# Mutations in a minibinder designed against a Prosthecochloris TPM domain protein

The target was a TPM domain-containing protein from Prosthecochloris sp. ZM_2, and the sequence used may represent a single domain of it. Its binding site comprised the edge of a β-sheet, the neighbouring helices and loops, and a largely hydrophobic N-terminal segment. Nothing was tested at the bench: all structures and effects on binding were computed.

Target sequence: MLFEVVRKLCSRFAGTYIERKNDEANGHSAQGNETFGRVNDEAGVLSVLENEQITKLIEKYESETSHQLCVITVRNLGGESIETYSLRVASKLGLGLKGIDNGILIVVAPNDRKARIELGQGFEDYISSSRAQEIMDTQMIPAFKQQEYAAGIERGLTLLMSDGRAFIVRR

Starting binder, 66 residues: QSKKPGWYYLAASSKALKLLRKIIEIVEESGGKLSEEELEELEKELQKVIKEEKEENERRYRELAQ

In silico complex, binder last:
Amino acid sequence: MLFEVVRKLCSRFAGTYIERKNDEANGHSAQGNETFGRVNDEAGVLSVLENEQITKLIEKYESETSHQLCVITVRNLGGESIETYSLRVASKLGLGLKGIDNGILIVVAPNDRKARIELGQGFEDYISSSRAQEIMDTQMIPAFKQQEYAAGIERGLTLLMSDGRAFIVRR
Amino acid sequence: QSKKPGWYYLAASSKALKLLRKIIEIVEESGGKLSEEELEELEKELQKVIKEEKEENERRYRELAQ
């Protein structure tokens, strides 16, 4: 239930902090979370090549902008709403923790036929929810309906990244 | 097959993420020493925001399908 979401997040926050400090002490990069990829294809709808291509696209974008972007495909939501699922995962990834709000989470649940984009607070200044919805309507969902998941994800990412490059880093 | 089940999809501005961030800051500032009552209040507020967003998303999805 939702009460457990907050309690689990508080517990994971403490554990995540400890793990990230250990990773830094072990000589891992300052980005620190190398066991968790930018593309997490739990649903198994991306080939190895497609996964690698999308991952490299995200990594390039992140290096150019310092924006954070993650794609997750979910085998099934297990009766959980996609809104609750996406919130739980976004917090696990650190989106929205300690004012780091320049992230985008894309969740696709093919077997449930649901998709969602979570925009971090910092992205609201340059990508409106209406614009992100238009990208889903025109680029992503039509491809998903044809079971062309990689194409839909890549087309959506390309437009989101184009809009995101206008983001001004003044902090 | 001639039927293509509809998709439920919506991009959101992360109102629930904003509230969750504030909750985490509150927990961090307290050193994890929130009372059960305080935790329940925070969880209830988060549930309310998620429920409202889900209801708004479902309404907007219905409008887009028009």

In the starting model, a binder strand spanning Tyr8 to Ala12 paired with the target backbone at Arg113, Ala115 and Ile117. Just before this strand, binder Trp7 lay among nonpolar and long basic target side chains. Two binder helices covered target Leu87 and the N-terminal segment. Each variant was made from the running best and compared with it.

## p.Tyr9His

Predicted binding was essentially unchanged by p.Tyr9His, in the binder strand. Tyrosine had rested against target Ala115, Gln133, Met136 and Ile141 and formed a hydrogen bond to Asp137. Histidine kept that bond and the contacts with Ala115, Met136 and Ile141, while its backbone bonded to Gln133. A smaller polar ring apparently did much the same job. The starting design remained the running best.

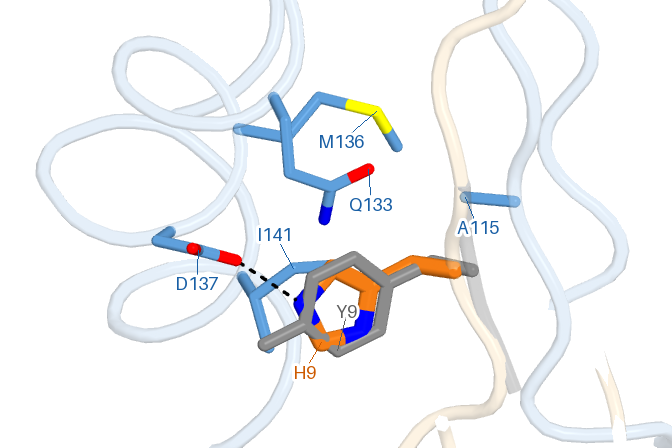
The p.Tyr9His site, with the old side chain in gray, the new one in orange, and target Ala115, Gln133, Met136, Asp137 and Ile141 in blue. In every panel, a dashed line is a polar contact in that particular model; the text counts only contacts that most of the models share.

## p.Pro5Lys

The p.Pro5Lys variant, altered in the loop before the strand, scored about level with the running best. Lysine lay against target Arg113 as proline had, which suggested that this contact did not require a rigid ring. The mutation was not kept.

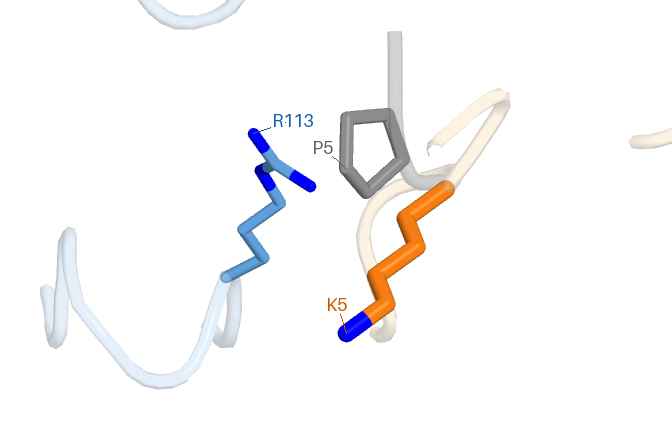
Binder p.Pro5Lys beside target Arg113.

## p.Leu64Lys

With p.Leu64Lys, near the end of the binder's second helix, predicted affinity held steady. Leucine had no consistent partner on the target, whereas lysine formed a salt bridge with target Asp137. Ion pairs at an interface rim often yield little because water competes for both charges, which may have applied here. Leu64 was retained.

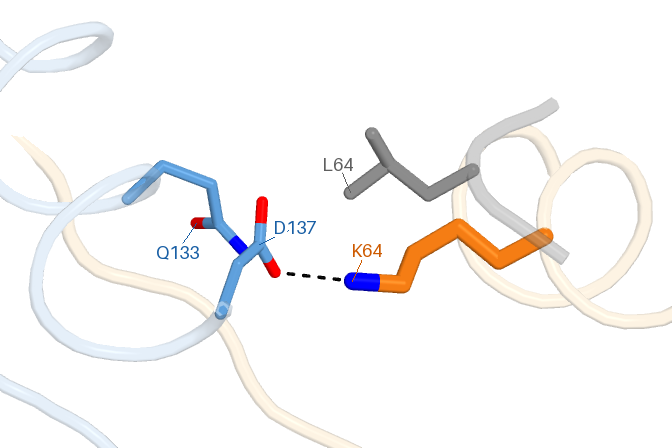
Binder p.Leu64Lys with target Gln133 and Asp137.

## p.Ala11Val

The strand mutation p.Ala11Val ranked worse than the running best and was discarded. Alanine had fitted against target Ile117, Ala132 and Gln133, with a hydrogen bond from its backbone to Gln133. The variant could not be placed reliably on the target, so its contacts were unknown. Valine's branched side chain may have crowded the space between the target's strand and helix.

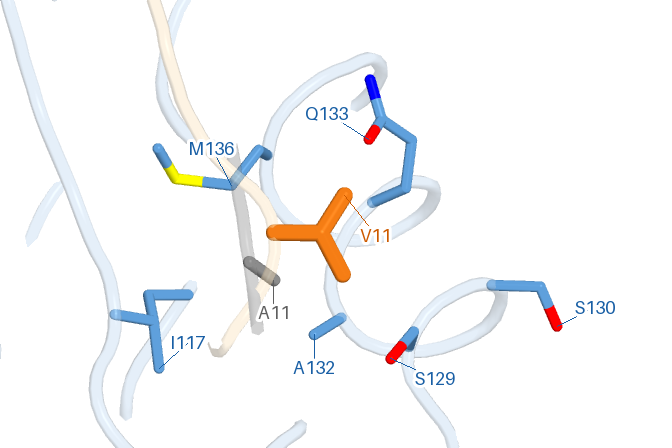
Binder p.Ala11Val among target Ile117, Ser129, Ala132, Gln133 and Met136.

## p.Gly6Asp

Introducing p.Gly6Asp into the binder's N-terminal loop made no appreciable difference to predicted binding. Glycine had only grazed target Arg113, and aspartate made similarly marginal contact with Arg113 and Lys145. The added negative charge formed no salt bridge with either, and it was not carried forward.

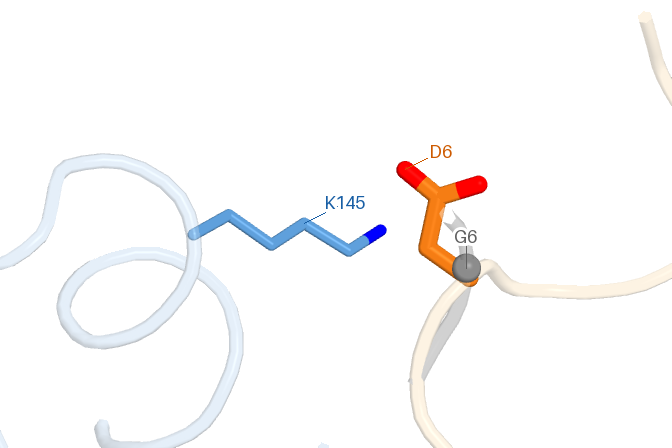
Binder p.Gly6Asp near target Lys145.

## p.Ala11Phe

Predicted affinity fell with p.Ala11Phe. Alanine's contacts with target Ile117, Ala132 and Gln133 gave way to an uncertain binding arrangement. Although a phenyl ring is chemically suited to nonpolar neighbours, its bulk probably interfered with pairing of the strands. The running best stayed as it was.

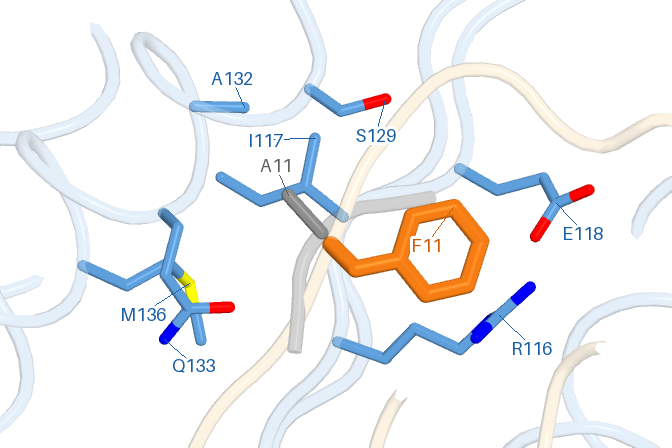
Binder p.Ala11Phe with target residues including Ile117, Ala132, Gln133 and Met136.

## p.Ala16Trp

In the binder's first helix, p.Ala16Trp produced a poorer predicted binder and was set aside. Alanine had sat against target Leu87, and no dependable complex emerged with tryptophan. One plausible reading was that the helix approached the target too closely here to admit an indole ring.

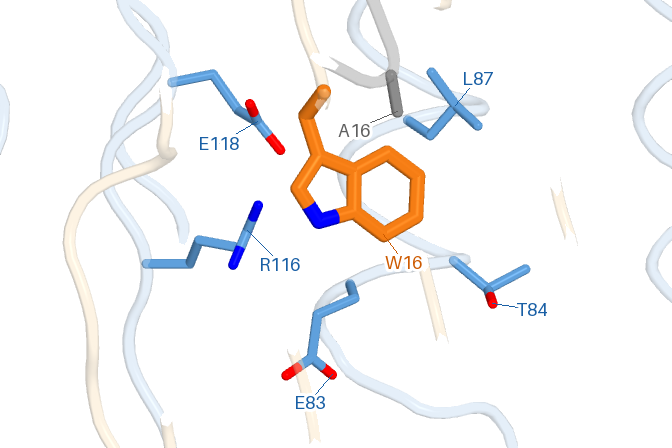
Binder p.Ala16Trp with target Glu83, Thr84, Leu87, Arg116 and Glu118.

## p.Ala11Trp

The p.Ala11Trp variant scored below the running best and was dropped. Its position on the target was unresolved, leaving nothing to compare with alanine's fit against target Ile117, Ala132 and Gln133. Together with valine and phenylalanine, tryptophan pointed to a size limit at this strand position.

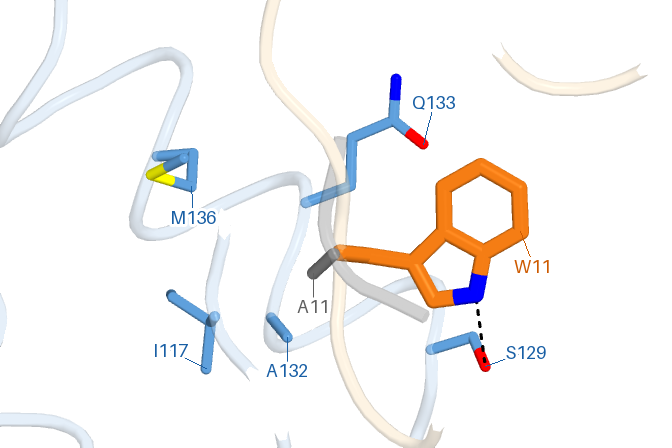
Binder p.Ala11Trp among target Ile117, Ser129, Ala132, Gln133 and Met136.

## p.Tyr9Arg

Predicted binding was reduced by p.Tyr9Arg. Arginine could in principle have paired with target Asp137, tyrosine's hydrogen-bond partner, but the variant had no well-defined placement. Since histidine had been tolerated, this strand position seemed to favor a ring able both to bond to Asp137 and to cover target Met136 and Ile141. Tyr9 was kept.

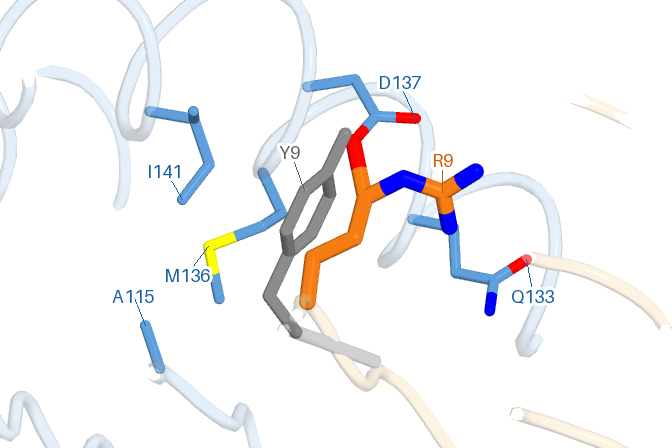
Binder p.Tyr9Arg with target Ala115, Gln133, Met136, Asp137 and Ile141.

## p.Ala12Gly

The p.Ala12Gly variant, altered at the end of the binder strand, ranked better and became the running best. Alanine had formed a main-chain hydrogen bond with target Ile117. Glycine preserved it and extended the pairing to target Leu119, while the backbone of binder Ser14 gained a bond to target Glu118.

Glycine's conformational freedom may have let the strand follow the sheet edge further. The gain came even though binder Ala11 no longer rested on target Gln133 and binder Glu43 lost its salt bridge to target Arg7.

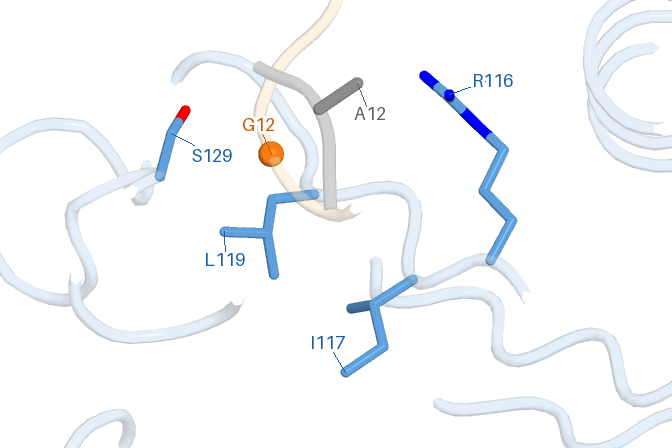
Binder p.Ala12Gly alongside target Arg116, Ile117, Leu119 and Ser129.

## p.Ala11Arg

On the Gly12 background, predicted affinity fell sharply with p.Ala11Arg, which was rejected. Alanine in the running best nestled against target Ile117, Ala132 and Met136, whereas the arginine variant could not be positioned with confidence. A long, charged side chain was probably ill suited to this small, nonpolar recess in both size and chemistry.

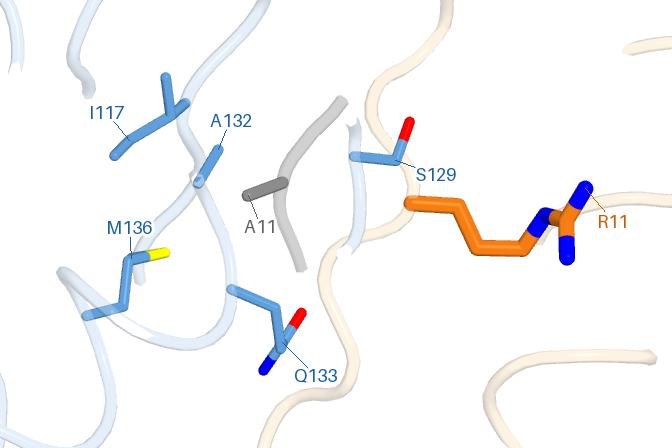
The p.Ala11Arg variant laid onto the earlier design's pose, with target Ile117, Ser129, Ala132, Gln133 and Met136.

## p.Ile50Glu

In the binder's second helix, p.Ile50Glu left predicted binding about the same. Isoleucine had touched target Leu2 and Leu87, and glutamate kept only the Leu87 contact, presumably through its methylene groups. Contacts elsewhere were both gained and lost. The position may have been open enough for the carboxylate to stay solvated. Ile50 remained in the running best.

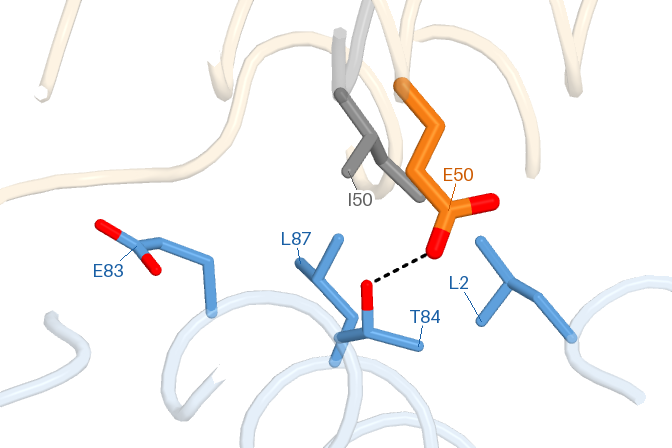
Binder p.Ile50Glu with target Leu2, Glu83, Thr84 and Leu87.

## p.Trp7Asn

The loop mutation p.Trp7Asn gave a far poorer predicted binder and was not adopted. Tryptophan had occupied a pocket formed by target Val108, Ala109, Pro110, Arg113, Lys114, Ala115, Ile141, Phe144, Lys145 and Tyr149. With asparagine, the modelled complex was unreliable. A small polar amide could hardly replace the broad indole surface, so the mutation most likely removed a principal anchor.

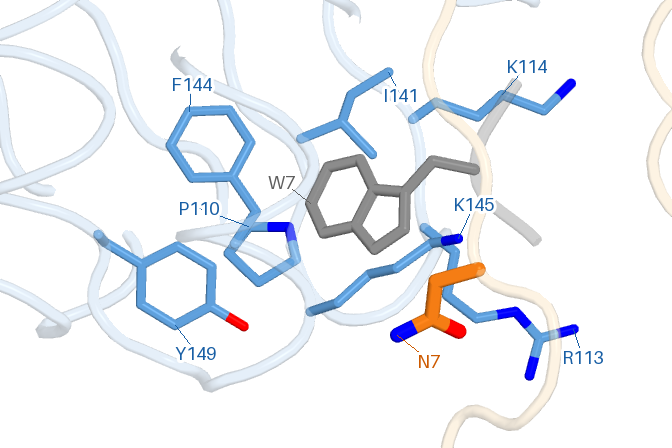
Binder p.Trp7Asn among target Pro110, Arg113, Lys114, Ile141, Phe144, Lys145 and Tyr149.

## p.Lys18Arg

Predicted affinity barely moved with p.Lys18Arg, in the binder's first helix. Lysine had contacted target Gln121 and formed a salt bridge with Glu124. Arginine retained the Gln121 contact alone, suggesting that the ion pair contributed little. The mutation was not carried forward.

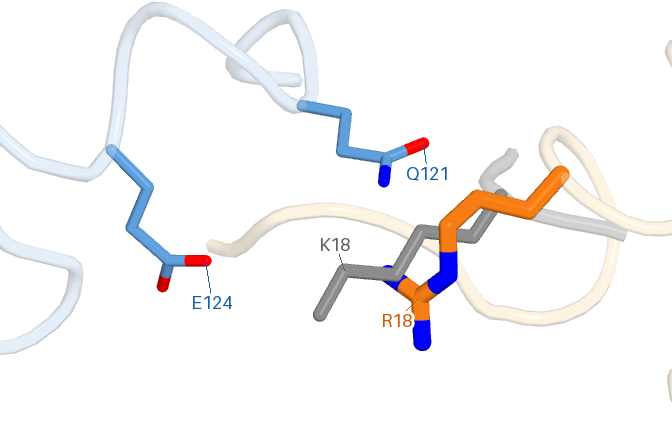
Binder p.Lys18Arg beside target Gln121 and Glu124.

## p.Val27Ser

Further along the same helix, p.Val27Ser ranked on a par with the running best. Valine had leaned on target Cys10, while serine met target Val5 instead. Valine's limited contact thus appeared dispensable or readily replaced. The running best kept Val27.

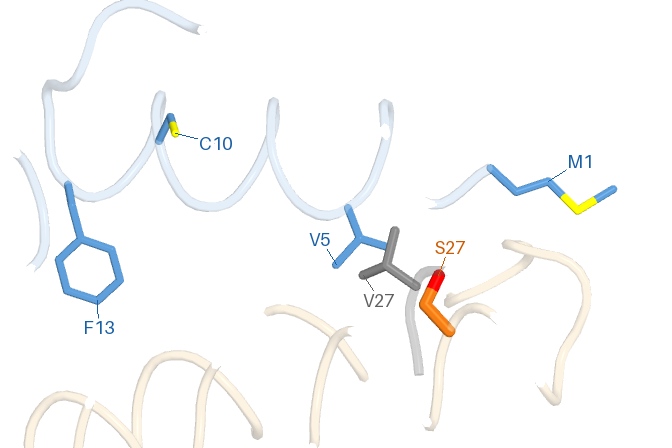
Binder p.Val27Ser with target Met1, Val5, Cys10 and Phe13.

## p.Val27Ile

Predicted binding was improved by p.Val27Ile, which joined Gly12 in the running best. Where valine had reached only target Cys10, isoleucine also engaged Leu9 and Phe13 on the target's N-terminal helix. Binder Ile23 and Leu42 gained contacts with target Val6, as did binder Glu43 with target Glu4. Given the neutral result with serine, valine had probably been too short to exploit this hydrophobic patch, and the extra carbon brought it within reach.

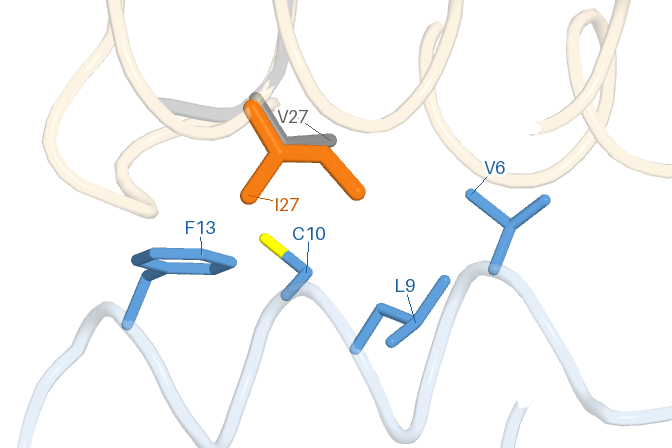
Binder p.Val27Ile with target Val6, Leu9, Cys10 and Phe13.

## p.Leu10Gln

The strand variant p.Leu10Gln scored far above the running best and replaced it. Leucine had lain against the charged target residues Glu83 and Arg116, with its backbone paired to target Ala115 and Ile117. Glutamine preserved the pairing and exchanged the side-chain packing for a hydrogen bond to Arg116.

Elsewhere, binder Leu20 gained contact with target Leu9, while target Glu118 lost its contact with binder Leu17 and its bond to the backbone of binder Ser14. A polar amide probably suited the charged surroundings better than a hydrocarbon, although the contacts did not fully explain the size of the gain.

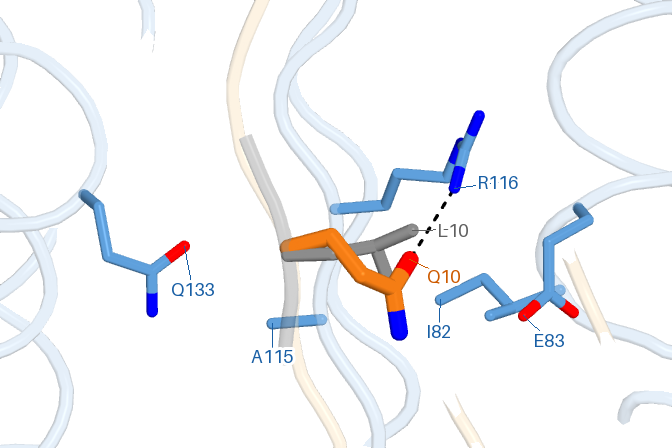
Binder p.Leu10Gln with target Ile82, Glu83, Ala115, Arg116 and Gln133.

## The design carrying p.Leu10Gln, p.Ala12Gly and p.Val27Ile

The best design overall combined these three mutations. It ranked far better than the starting design, and its interface was predicted with confidence.

Final binder: QSKKPGWYYQAGSSKALKLLRKIIEIIEESGGKLSEEELEELEKELQKVIKEEKEENERRYRELAQ

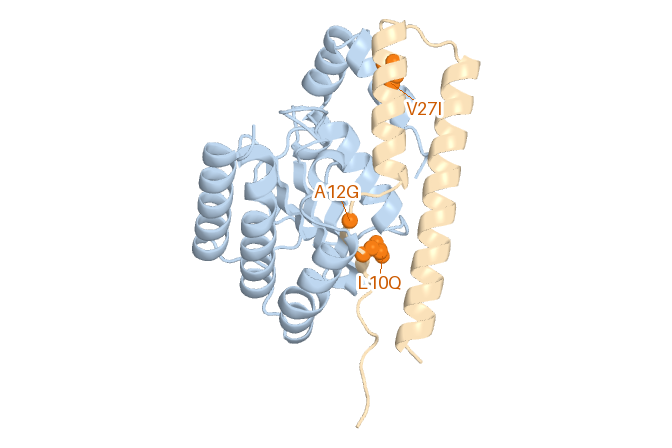
The whole final complex, with the target in pale blue, the binder in pale orange, and the side chains that differ from the start as orange spheres.

## What the predictions favored

The predictions favored a binder strand paired along the target sheet from Arg113 to Leu119, preceded by a large aromatic anchor, Trp7. Along that strand, they favored a hydrogen-bonding ring at position 9, polar glutamine over leucine at position 10 beside target Arg116, small alanine at position 11, and glycine at position 12.

On the binder helices, alanine was preferred to tryptophan at position 16, against target Leu87. Position 27 did best with isoleucine, a hydrophobic side chain long enough to reach target Leu9 and Phe13. Binder Tyr8, Leu20, Glu43 and Leu46 also sat prominently in the modelled interface, but their preferences were not tested.

The substitutions tried at binder positions 5, 6, 18, 50 and 64 made little predicted difference, even when a salt bridge was gained or lost. The changes to avoid, according to the predictions, were added bulk at positions 11 and 16, arginine in place of the ring at position 9, and a small polar residue in place of Trp7.